Comparing antibody variants against a Micromonosporaceae anti-sigma factor antagonist

The target is an anti-sigma factor antagonist from Micromonosporaceae.

Target sequence: MKLSLEVRPGRDCTIVRVGGIVDLVTEPDLRECLQRVMHDGARCIVLDLAGVPKLDSSGLGAIVSTFKLLQQRGGRLCLVSVQPSVRNVFLLTSVDRLLGIYDSVEAAEEDVARELR

Starting antibody Fv, numbered sequentially along each chain: VH: EVQLVESGGGLVQPGGSLKLSCAASGFTDSFVIMNWVRQAPGKGLEWVARIVSIEGIVDTYYADSVKDRFTISRDDSKNTAYLQMNNLKTEDTAVYYCARFSFDYEEIALYWGQGTLVTVSS VL: QTVVTQEPSLTVSPGGTVTLTCGSSTGSVGQDYVPNWVQQKPGQAPRGLIGSTSDRFSGTPARFSGSLLGGKAALTLSGVQPEDEAEYYCLLFNLTEGVFGGGTKLTVL

Modelled complex:
């Protein structure tokens, strides 16, 4: 199985839209995509999870690892459009305290723009 | 096969200290979400503390009743969590359980150990 | 100070259906808290039944189902068996704390 991964420029950020289940088999593709985006100079990544119905511990690890790498560079990881089942995973693990979680790409972009001032 | 084993319970006087251990085996998760939960004799369950260890980021949380007296910690190399209990009071008398979340592709699980008894008495 | 409220006791006949509820004094269950259900039989360690509102833990019989009901968590047992006689705890998590309810003693008669 393979994730749908779409990369596009946003306002002061790079938007990565994910579709499919993020698990042990698929998370390496997500991790590789995010590493390429960072290598290309992105310091702010907006990860759009609207198309993600399920995420396991491997997927959570990929997201937290990306956050850690971005933090080391003074960057930022924002999550948007998190489905209820995935939101529950973030709440149980307290990962939501590490990351910005937003209802929309626009809300994340506004917060990023405010911080850059 | 997943297993959690608590140890370190015993009899201690008020004001004393104990250190509990929770040894885990069989978990394949890349991160740790673990809780200490206690049950006083004849009473219900009471959450005590939580440690979340993900990709080298560690957060800890405590119930108000134990804050500043108890410290939760972890040794990743031994796959073991600890509860350091200082300034113990008689109301801390309970069976102490460790409870650890695990989840994989298809399900979330909450595993429990057998418990270790702490008695705080003069 | 969050208080988690459960029915103190319920009785059900074998083969019957019963629903246990779990409410919070602060916030809304499912929105502000992630509900979990735990079973404990006398003299035994607790056993996880349901997490994340409705997800059965490994080994949980299909007759147990979890849901949200009017801002509360609900545990429904359909086709209750004599071995389901136990105490059932609701555990609510948010960002910083976990809070147990007082437990519901289920009697099967």
């Amino acid at each position: 199985m393979k994730l749908s991964l779409e990369v596009r420029p946003g306002r002061d950020c790079t938007i990565v839209r994910v579709g499919g289940i993020v698990d042990l088999v698929t998370e390496p593709d997500l991790r590789e995509c995010l590493q390429r985006v960072m290598h290309d100079g992105a310091r702010c990544i907006v990860l759009d999870l609207a198309g993600v119905p399920k995420l396991d511990s491997s997927g959570l690890g990929a997201i937290v690892s990306t956050f850690k790498l971005l933090q080391q560079r003074g960057g930022r990881l924002c999550l948007v459009s998190v489905q209820p089942s995935v939101r529950n995973v973030f709440l149980l693990t307290s990962v939501d305290r590490l990351l910005g979680i937003y209802d929309s790409v626009e809300a994340a972009e506004e917060d990023v723009a405010r911080e850059l001032r | 096969e997943v297993q959690l084993v608590e140890s370190g319970g015993g009899l201690v006087q008020p004001g004393g200290s104990l250190k509990l251990s929770c040894a885990a085996s069989g978990f394949t998760d890349s991160f740790v979400i673990m809780n200490w939960v206690r049950q006083a004799p004849g009473k219900g369950l009471e959450w005590v503390a939580r440690i979340v260890s993900i990709e080298g980021i560690v957060d800890t949380y405590y119930a108000d009743s134990v804050k500043d007296r108890f410290t939760i910690s972890r040794d990743d190399s031994k796959n073991t969590a600890y509860l350091q209990m200082n300034n113990l009071k008689t109301e801390d008398t309970a069976v102490y359980y460790c409870a650890r979340f695990s989840f994989d592709y298809e399900e979330i699980a909450l595993y429990w150990g057998q418990g270790t008894l702490v008695t705080v008495s003069s | 100070q969050t208080v988690v409220t459960q029915e103190p006791s319920l009785t059900v006949s074998p083969g019957g259906t019963v629903t246990l509820t779990c409410g919070s004094s602060t916030g809304s269950v499912g929105q502000d808290y992630v509900p979990n259900w735990v079973q404990q039989k006398p003299g035994q360690a607790p056993r996880g039944l349901i997490g994340s509102t409705s997800d059965r833990f490994s080994g949980t019989p299909a007759r147990f189902s979890g849901s949200l009901l009017g801002g509360k968590a609900a545990l429904t047992l359909s086709g209750v068996q004599p071995e389901d006689e136990a105490e059932y705890y609701c555990l609510l998590f948010n960002l910083t704390e976990g809070v147990f309810g007082g437990g519901t003693k289920l009697t099967v008669l």

Every structure and binding outcome here is predicted by computer rather than measured.

The first candidate carries light-chain p.Leu95Ser in CDR-L3, where leucine rests against target Arg97 and hydrogen-bonds through its backbone to Ser94. Computed binding goes up sharply, making this the running best. Serine keeps both contacts, meets target Leu91 and adds a hydrogen bond to Asp96. A small hydroxyl side chain probably suits this polar spot better than a greasy one.

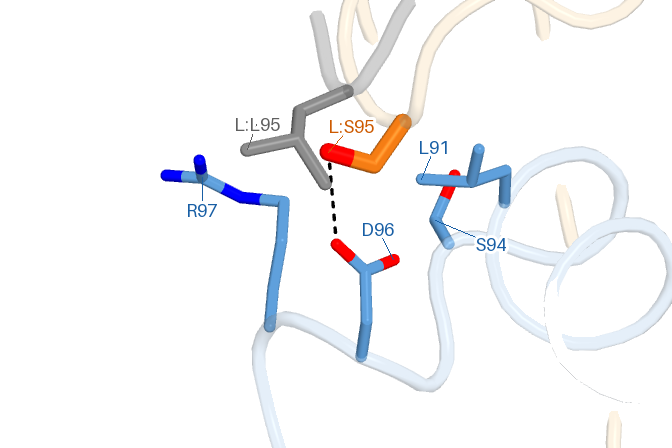
Light-chain p.Leu95Ser, old side chain gray and new orange, with target Leu91, Ser94, Asp96 and Arg97 in blue. The close-ups each come from a single predicted structure, whose polar contacts are dashed; the discussion ignores those that don't recur across predictions.

Next come heavy-chain p.Val52Ala, p.Phe101Asn and p.Phe103Tyr. The valine touches target Thr93, while the CDR-H3 phenylalanines cover Val89, Leu92 and Thr93. This candidate is predicted to bind more weakly. Tyrosine reaches the target's Leu55 backbone, but alanine only grazes the surface and asparagine loses contact, suggesting that lost hydrophobic packing outweighs the gain.

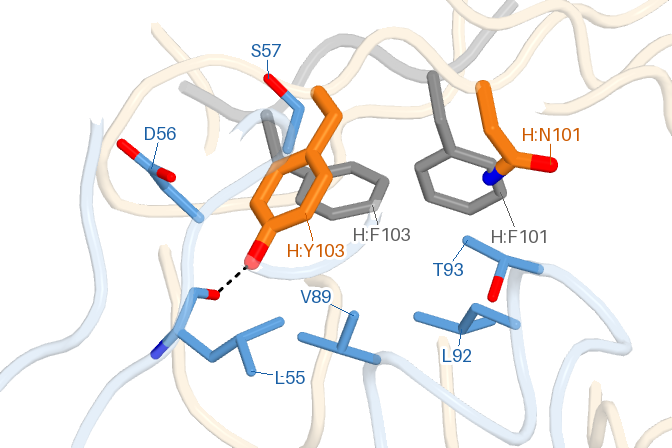
Heavy-chain p.Phe103Tyr and p.Phe101Asn beside target Leu55, Val89, Leu92 and Thr93.

Heavy-chain p.Glu55Gly is paired with light-chain p.Asp32Glu. The CDR-H2 glutamate lies against target Gly61 and Val64 and hydrogen-bonds to Ser65 and Lys68; the aspartate skims Arg87 and Leu91. Computed binding goes down. Light-chain contacts are unchanged, while glycine keeps only the backbone bond to target Lys68, so its missing side chain is the likelier cause.

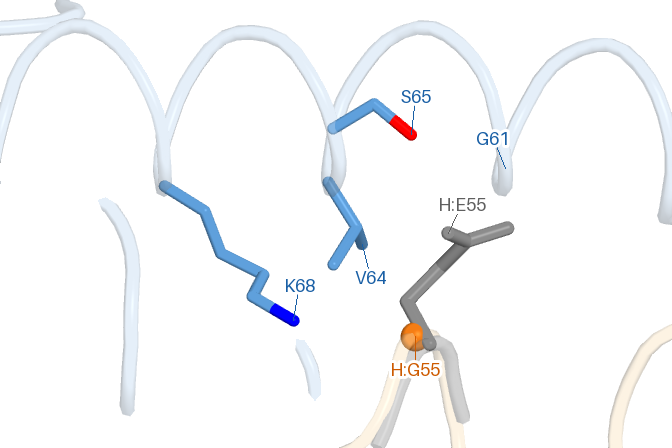
Heavy-chain p.Glu55Gly beside target Gly61, Val64, Ser65 and Lys68.

Heavy-chain p.Val32Tyr, at a position without lasting contact, joins light-chain p.Phe93Leu and p.Thr96Asp, whose original residues touch target Leu92 and Arg97. The prediction is weaker binding. Leucine retains its contact and aspartate forms a salt bridge with target Arg97, but heavy-chain Arg50 loses its hydrogen bond to target Ser94, which may cost more.

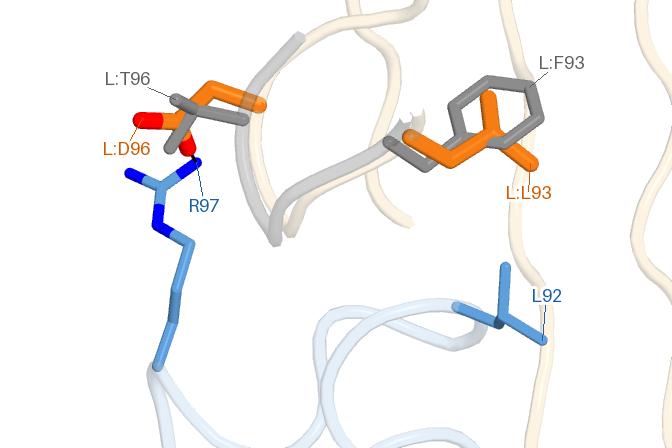
Light-chain p.Phe93Leu and p.Thr96Asp with target Leu92 and Arg97.

Heavy-chain p.Asp29Asn, p.Val52Tyr and p.Asp104Tyr replace the valine against target Thr93 and two aspartates that brush Ser57 and Asp56. Computed binding falls steeply. Heavy-chain Tyr52 meets target Ser94 instead, and the other replacements make no stable contact. The ring may be too bulky for valine's place, though its effect is not isolated.

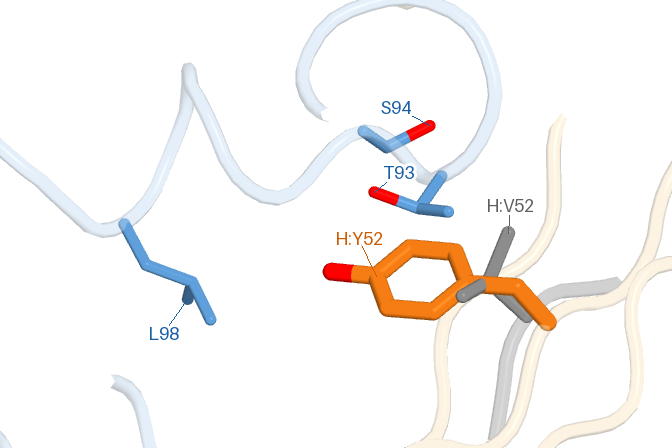
Heavy-chain p.Val52Tyr near target Thr93, Ser94 and Leu98.

Another candidate combines heavy-chain p.Arg50Gln with light-chain p.Val34Phe. The CDR-H2 arginine hydrogen-bonds to target Ser94, and the CDR-L1 valine nestles against Asn88, Leu91 and Leu92. It is predicted to bind more weakly. Glutamine loses that bond and phenylalanine loses target Leu91; either could matter, even though heavy-chain Tyr61 picks up a bond to target Ser94.

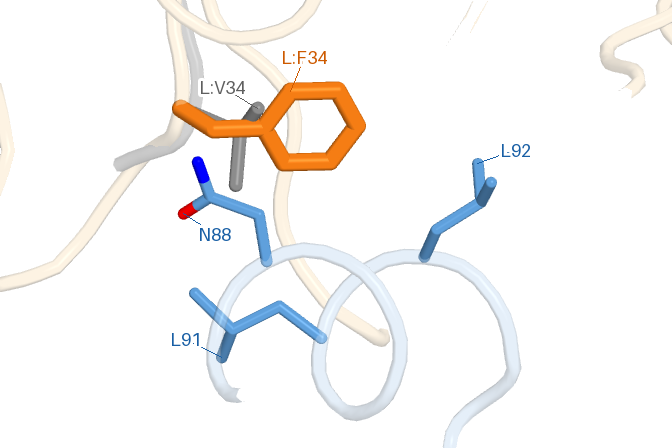
Light-chain p.Val34Phe with target Asn88, Leu91 and Leu92.

Heavy-chain p.Phe31Tyr changes a ring touching target Ser57, Leu60 and Thr93. With it, light-chain p.Gln31Asn and p.Val34Thr alter residues contacting target Arg87 and the Asn88, Leu91 and Leu92 patch. Computed binding holds about level, and the running best stays. Asparagine preserves the backbone bond to Arg87, tyrosine bonds to the target backbone at Ser57 and Gly61, and threonine to Asn88. These polar gains perhaps offset lost packing.

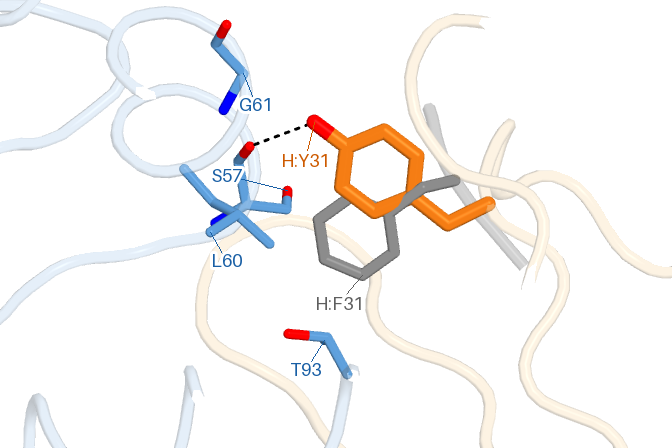
Heavy-chain p.Phe31Tyr among target Ser57, Leu60, Gly61 and Thr93.

Heavy-chain p.Asp29Ser and p.Tyr105Pro accompany light-chain p.Thr96Leu. The aspartate grazes target Ser57, the tyrosine touches Asp23 and bonds through its backbone to Lys54, and the threonine meets Arg97. Predicted binding hardly moves, so none is kept. Serine and leucine reproduce the old contacts, while proline settles against target Asp56, possibly compensating for the lost bond.

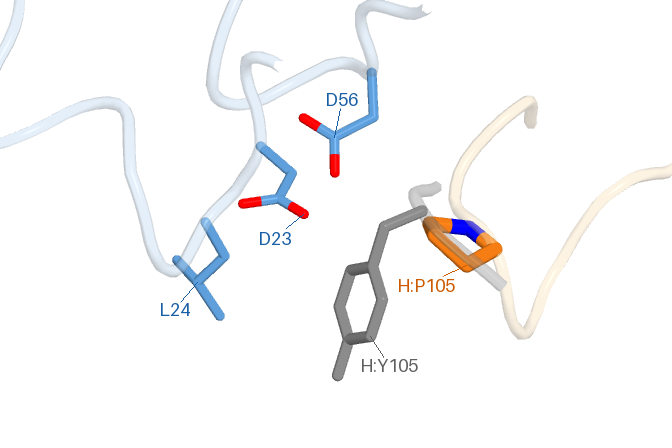
Heavy-chain p.Tyr105Pro near target Asp23, Leu24 and Asp56.

Heavy-chain p.Arg50Tyr and p.Tyr105Leu replace the arginine bonded to target Ser94 and the tyrosine beside Asp23 and Lys54. Computed binding drops. The new tyrosine bonds to the target's Leu92 backbone instead, and leucine finds no lasting partner. That bond apparently cannot cover the combined losses.

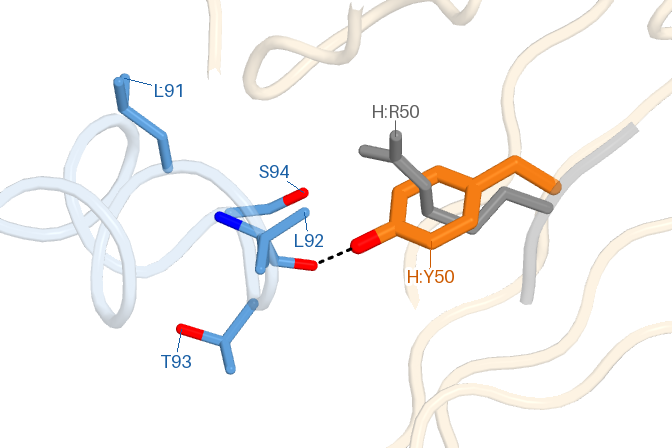
Heavy-chain p.Arg50Tyr beside target Leu92, Thr93 and Ser94.

Heavy-chain p.Ile33Val trims a CDR-H1 residue touching target Thr93, while p.Glu106Lys reverses a CDR-H3 charge that has no regular partner. The pair is predicted to bind more tightly and joins the running best. Valine retains target Thr93, lysine just reaches Lys54, and light-chain Gly30 gains a backbone bond to target Arg87. These small shifts do not clearly explain the improvement.

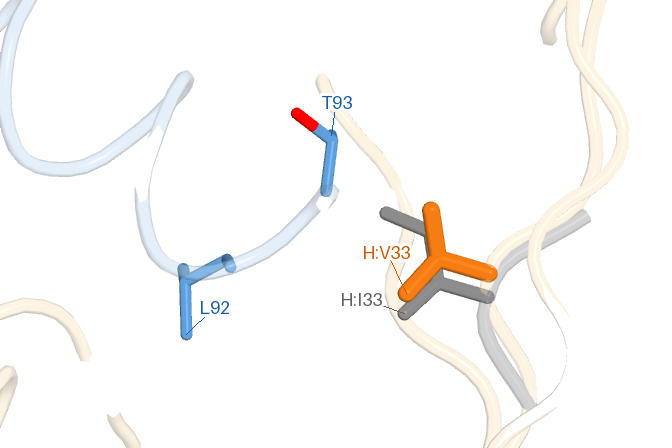
Heavy-chain p.Ile33Val with target Leu92 and Thr93.

Heavy-chain p.Ser30Met and p.Asp59Lys alter residues skimming target Ser57 and Leu98, while p.Phe103Leu replaces a ring against Val89, Leu92 and Thr93. Computed binding is about the same, leaving the running best in place. Methionine and lysine remain peripheral, and leucine meets target Asp56 and Val89, suggesting the ring is dispensable.

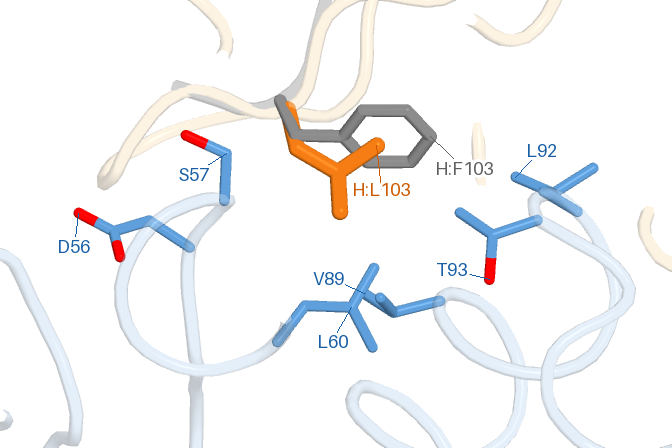
Heavy-chain p.Phe103Leu among target Asp56, Val89, Leu92 and Thr93.

Heavy-chain p.Asp29Arg and p.Ile57Phe come with light-chain p.Val34Leu. In the running best, the aspartate bonds to target Ser57, the isoleucine touches Phe67, Lys68 and Leu98, and the valine meets Asn88, Leu91 and Leu92. Predicted binding is essentially unchanged, and the mutations are dropped. Leucine preserves valine's contacts. Arginine adds a salt bridge to target Asp56, perhaps offset as the new phenylalanine retains only Leu98 and heavy-chain Phe31 loses its packing.

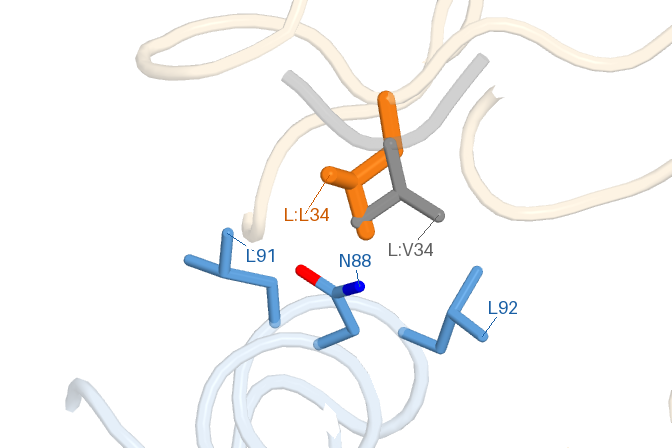
Light-chain p.Val34Leu beside target Asn88, Leu91 and Leu92.

Heavy-chain p.Glu55Gln changes the glutamate along target Gly61, Val64 and Lys68, while light-chain p.Tyr33Leu and p.Thr96Arg replace residues grazing target Arg87 and touching Arg97. Computed binding goes down. Glutamine bonds to the target backbone but leaves Val64, leucine makes no stable contact, and arginine puts positive charge beside target Arg97. Repulsion plausibly contributes.

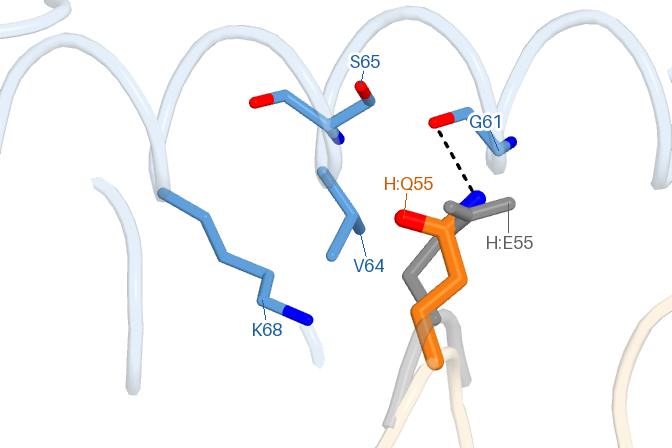
Heavy-chain p.Glu55Gln with target Gly61, Val64, Ser65 and Lys68.

Heavy-chain p.Arg50Phe, on its own, replaces the arginine bonded to target Ser94. The candidate is predicted to bind more weakly. Phenylalanine only brushes target Leu92, Thr93 and Ser94. As with glutamine and tyrosine here, the Ser94 bond disappears, suggesting that arginine's long reach and hydrogen-bond donors matter.

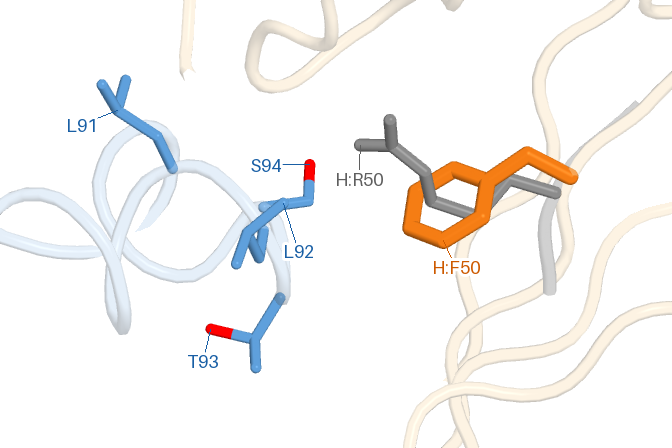
Heavy-chain p.Arg50Phe near target Leu92, Thr93 and Ser94.

Heavy-chain p.Phe31Val, p.Phe103Leu and p.Tyr105Asn shrink three aromatics. The first touches target Ser57, Leu60 and Thr93, the second Val89, Leu92 and Thr93, and the third Lys54 and Asp56. Computed binding goes up, giving a new running best. Valine keeps target Ser57, leucine bonds to it backbone to backbone, and asparagine hydrogen-bonds to Asp23, Lys54 and Asp56. Smaller residues may let CDR-H3 settle against this polar patch, though no single mutation can take the credit.

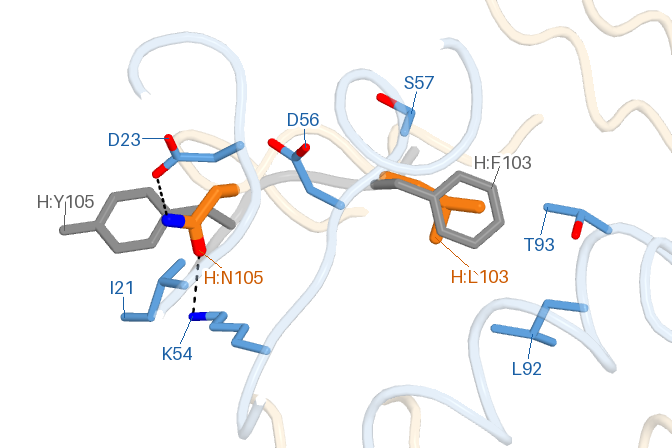
Heavy-chain p.Phe103Leu and p.Tyr105Asn with target Asp23, Lys54, Asp56 and Ser57.

Heavy-chain p.Ile54His, p.Glu55Gln and p.Ile57Glu rework a CDR-H2 stretch lying against target Leu60, Gly61, Val64, Ser65, Lys68 and Leu98. Weaker binding is predicted. The new glutamate forms a salt bridge with target Lys68, but histidine and glutamine merely skim the helix, which probably needs the lost nonpolar packing.

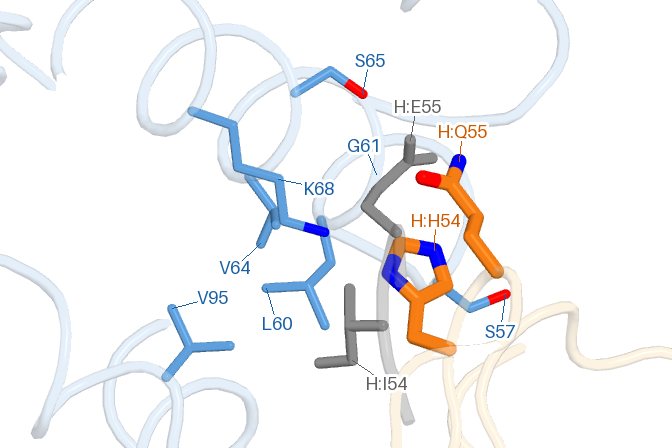
Heavy-chain p.Glu55Gln and p.Ile54His beside target Leu60, Gly61, Val64 and Ser65.

The best design overall carries light-chain p.Leu95Ser and heavy-chain p.Phe31Val, p.Ile33Val, p.Phe103Leu, p.Tyr105Asn and p.Glu106Lys. Its interface is confidently modelled, and it is predicted to bind far more tightly than the start.

Final sequence: VH: EVQLVESGGGLVQPGGSLKLSCAASGFTDSVVVMNWVRQAPGKGLEWVARIVSIEGIVDTYYADSVKDRFTISRDDSKNTAYLQMNNLKTEDTAVYYCARFSLDNKEIALYWGQGTLVTVSS VL: QTVVTQEPSLTVSPGGTVTLTCGSSTGSVGQDYVPNWVQQKPGQAPRGLIGSTSDRFSGTPARFSGSLLGGKAALTLSGVQPEDEAEYYCLLFNSTEGVFGGGTKLTVL

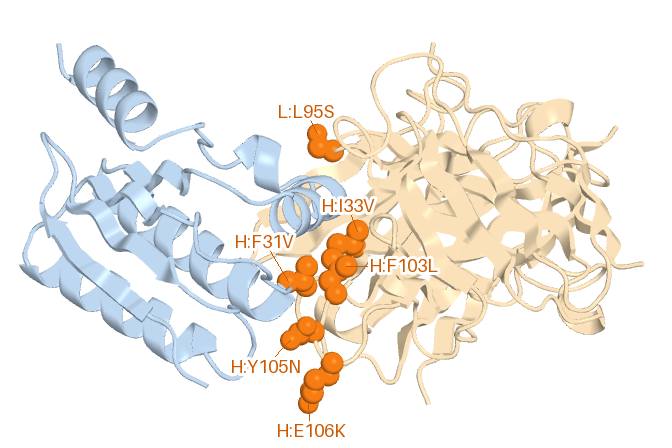
The final complex, target pale blue and binder pale orange, with side chains that differ from the start as orange spheres.

The predictions most clearly favor two polar residues near target Ser94, each tested alone: a small serine at light-chain 95, which also reaches target Asp96, and arginine at heavy-chain 50. Combined mutations suggest keeping hydrophobic cover on target Leu91, Leu92 and Thr93 from heavy-chain Val33, Val52 and Phe101 and light-chain Val34 and Phe93. They also favor heavy-chain Ile54, Glu55 and Ile57 along the target helix around Val64, and a compact, polar heavy-chain Asn105 by target Asp23, Lys54 and Asp56, alongside smaller aliphatic residues at heavy-chain 31 and 103.

The same predictions argue against aromatics at heavy-chain 50 and, more tentatively, against resizing heavy-chain Val52, putting positive charge beside target Arg97, or giving up hydrophobic packing for a salt bridge.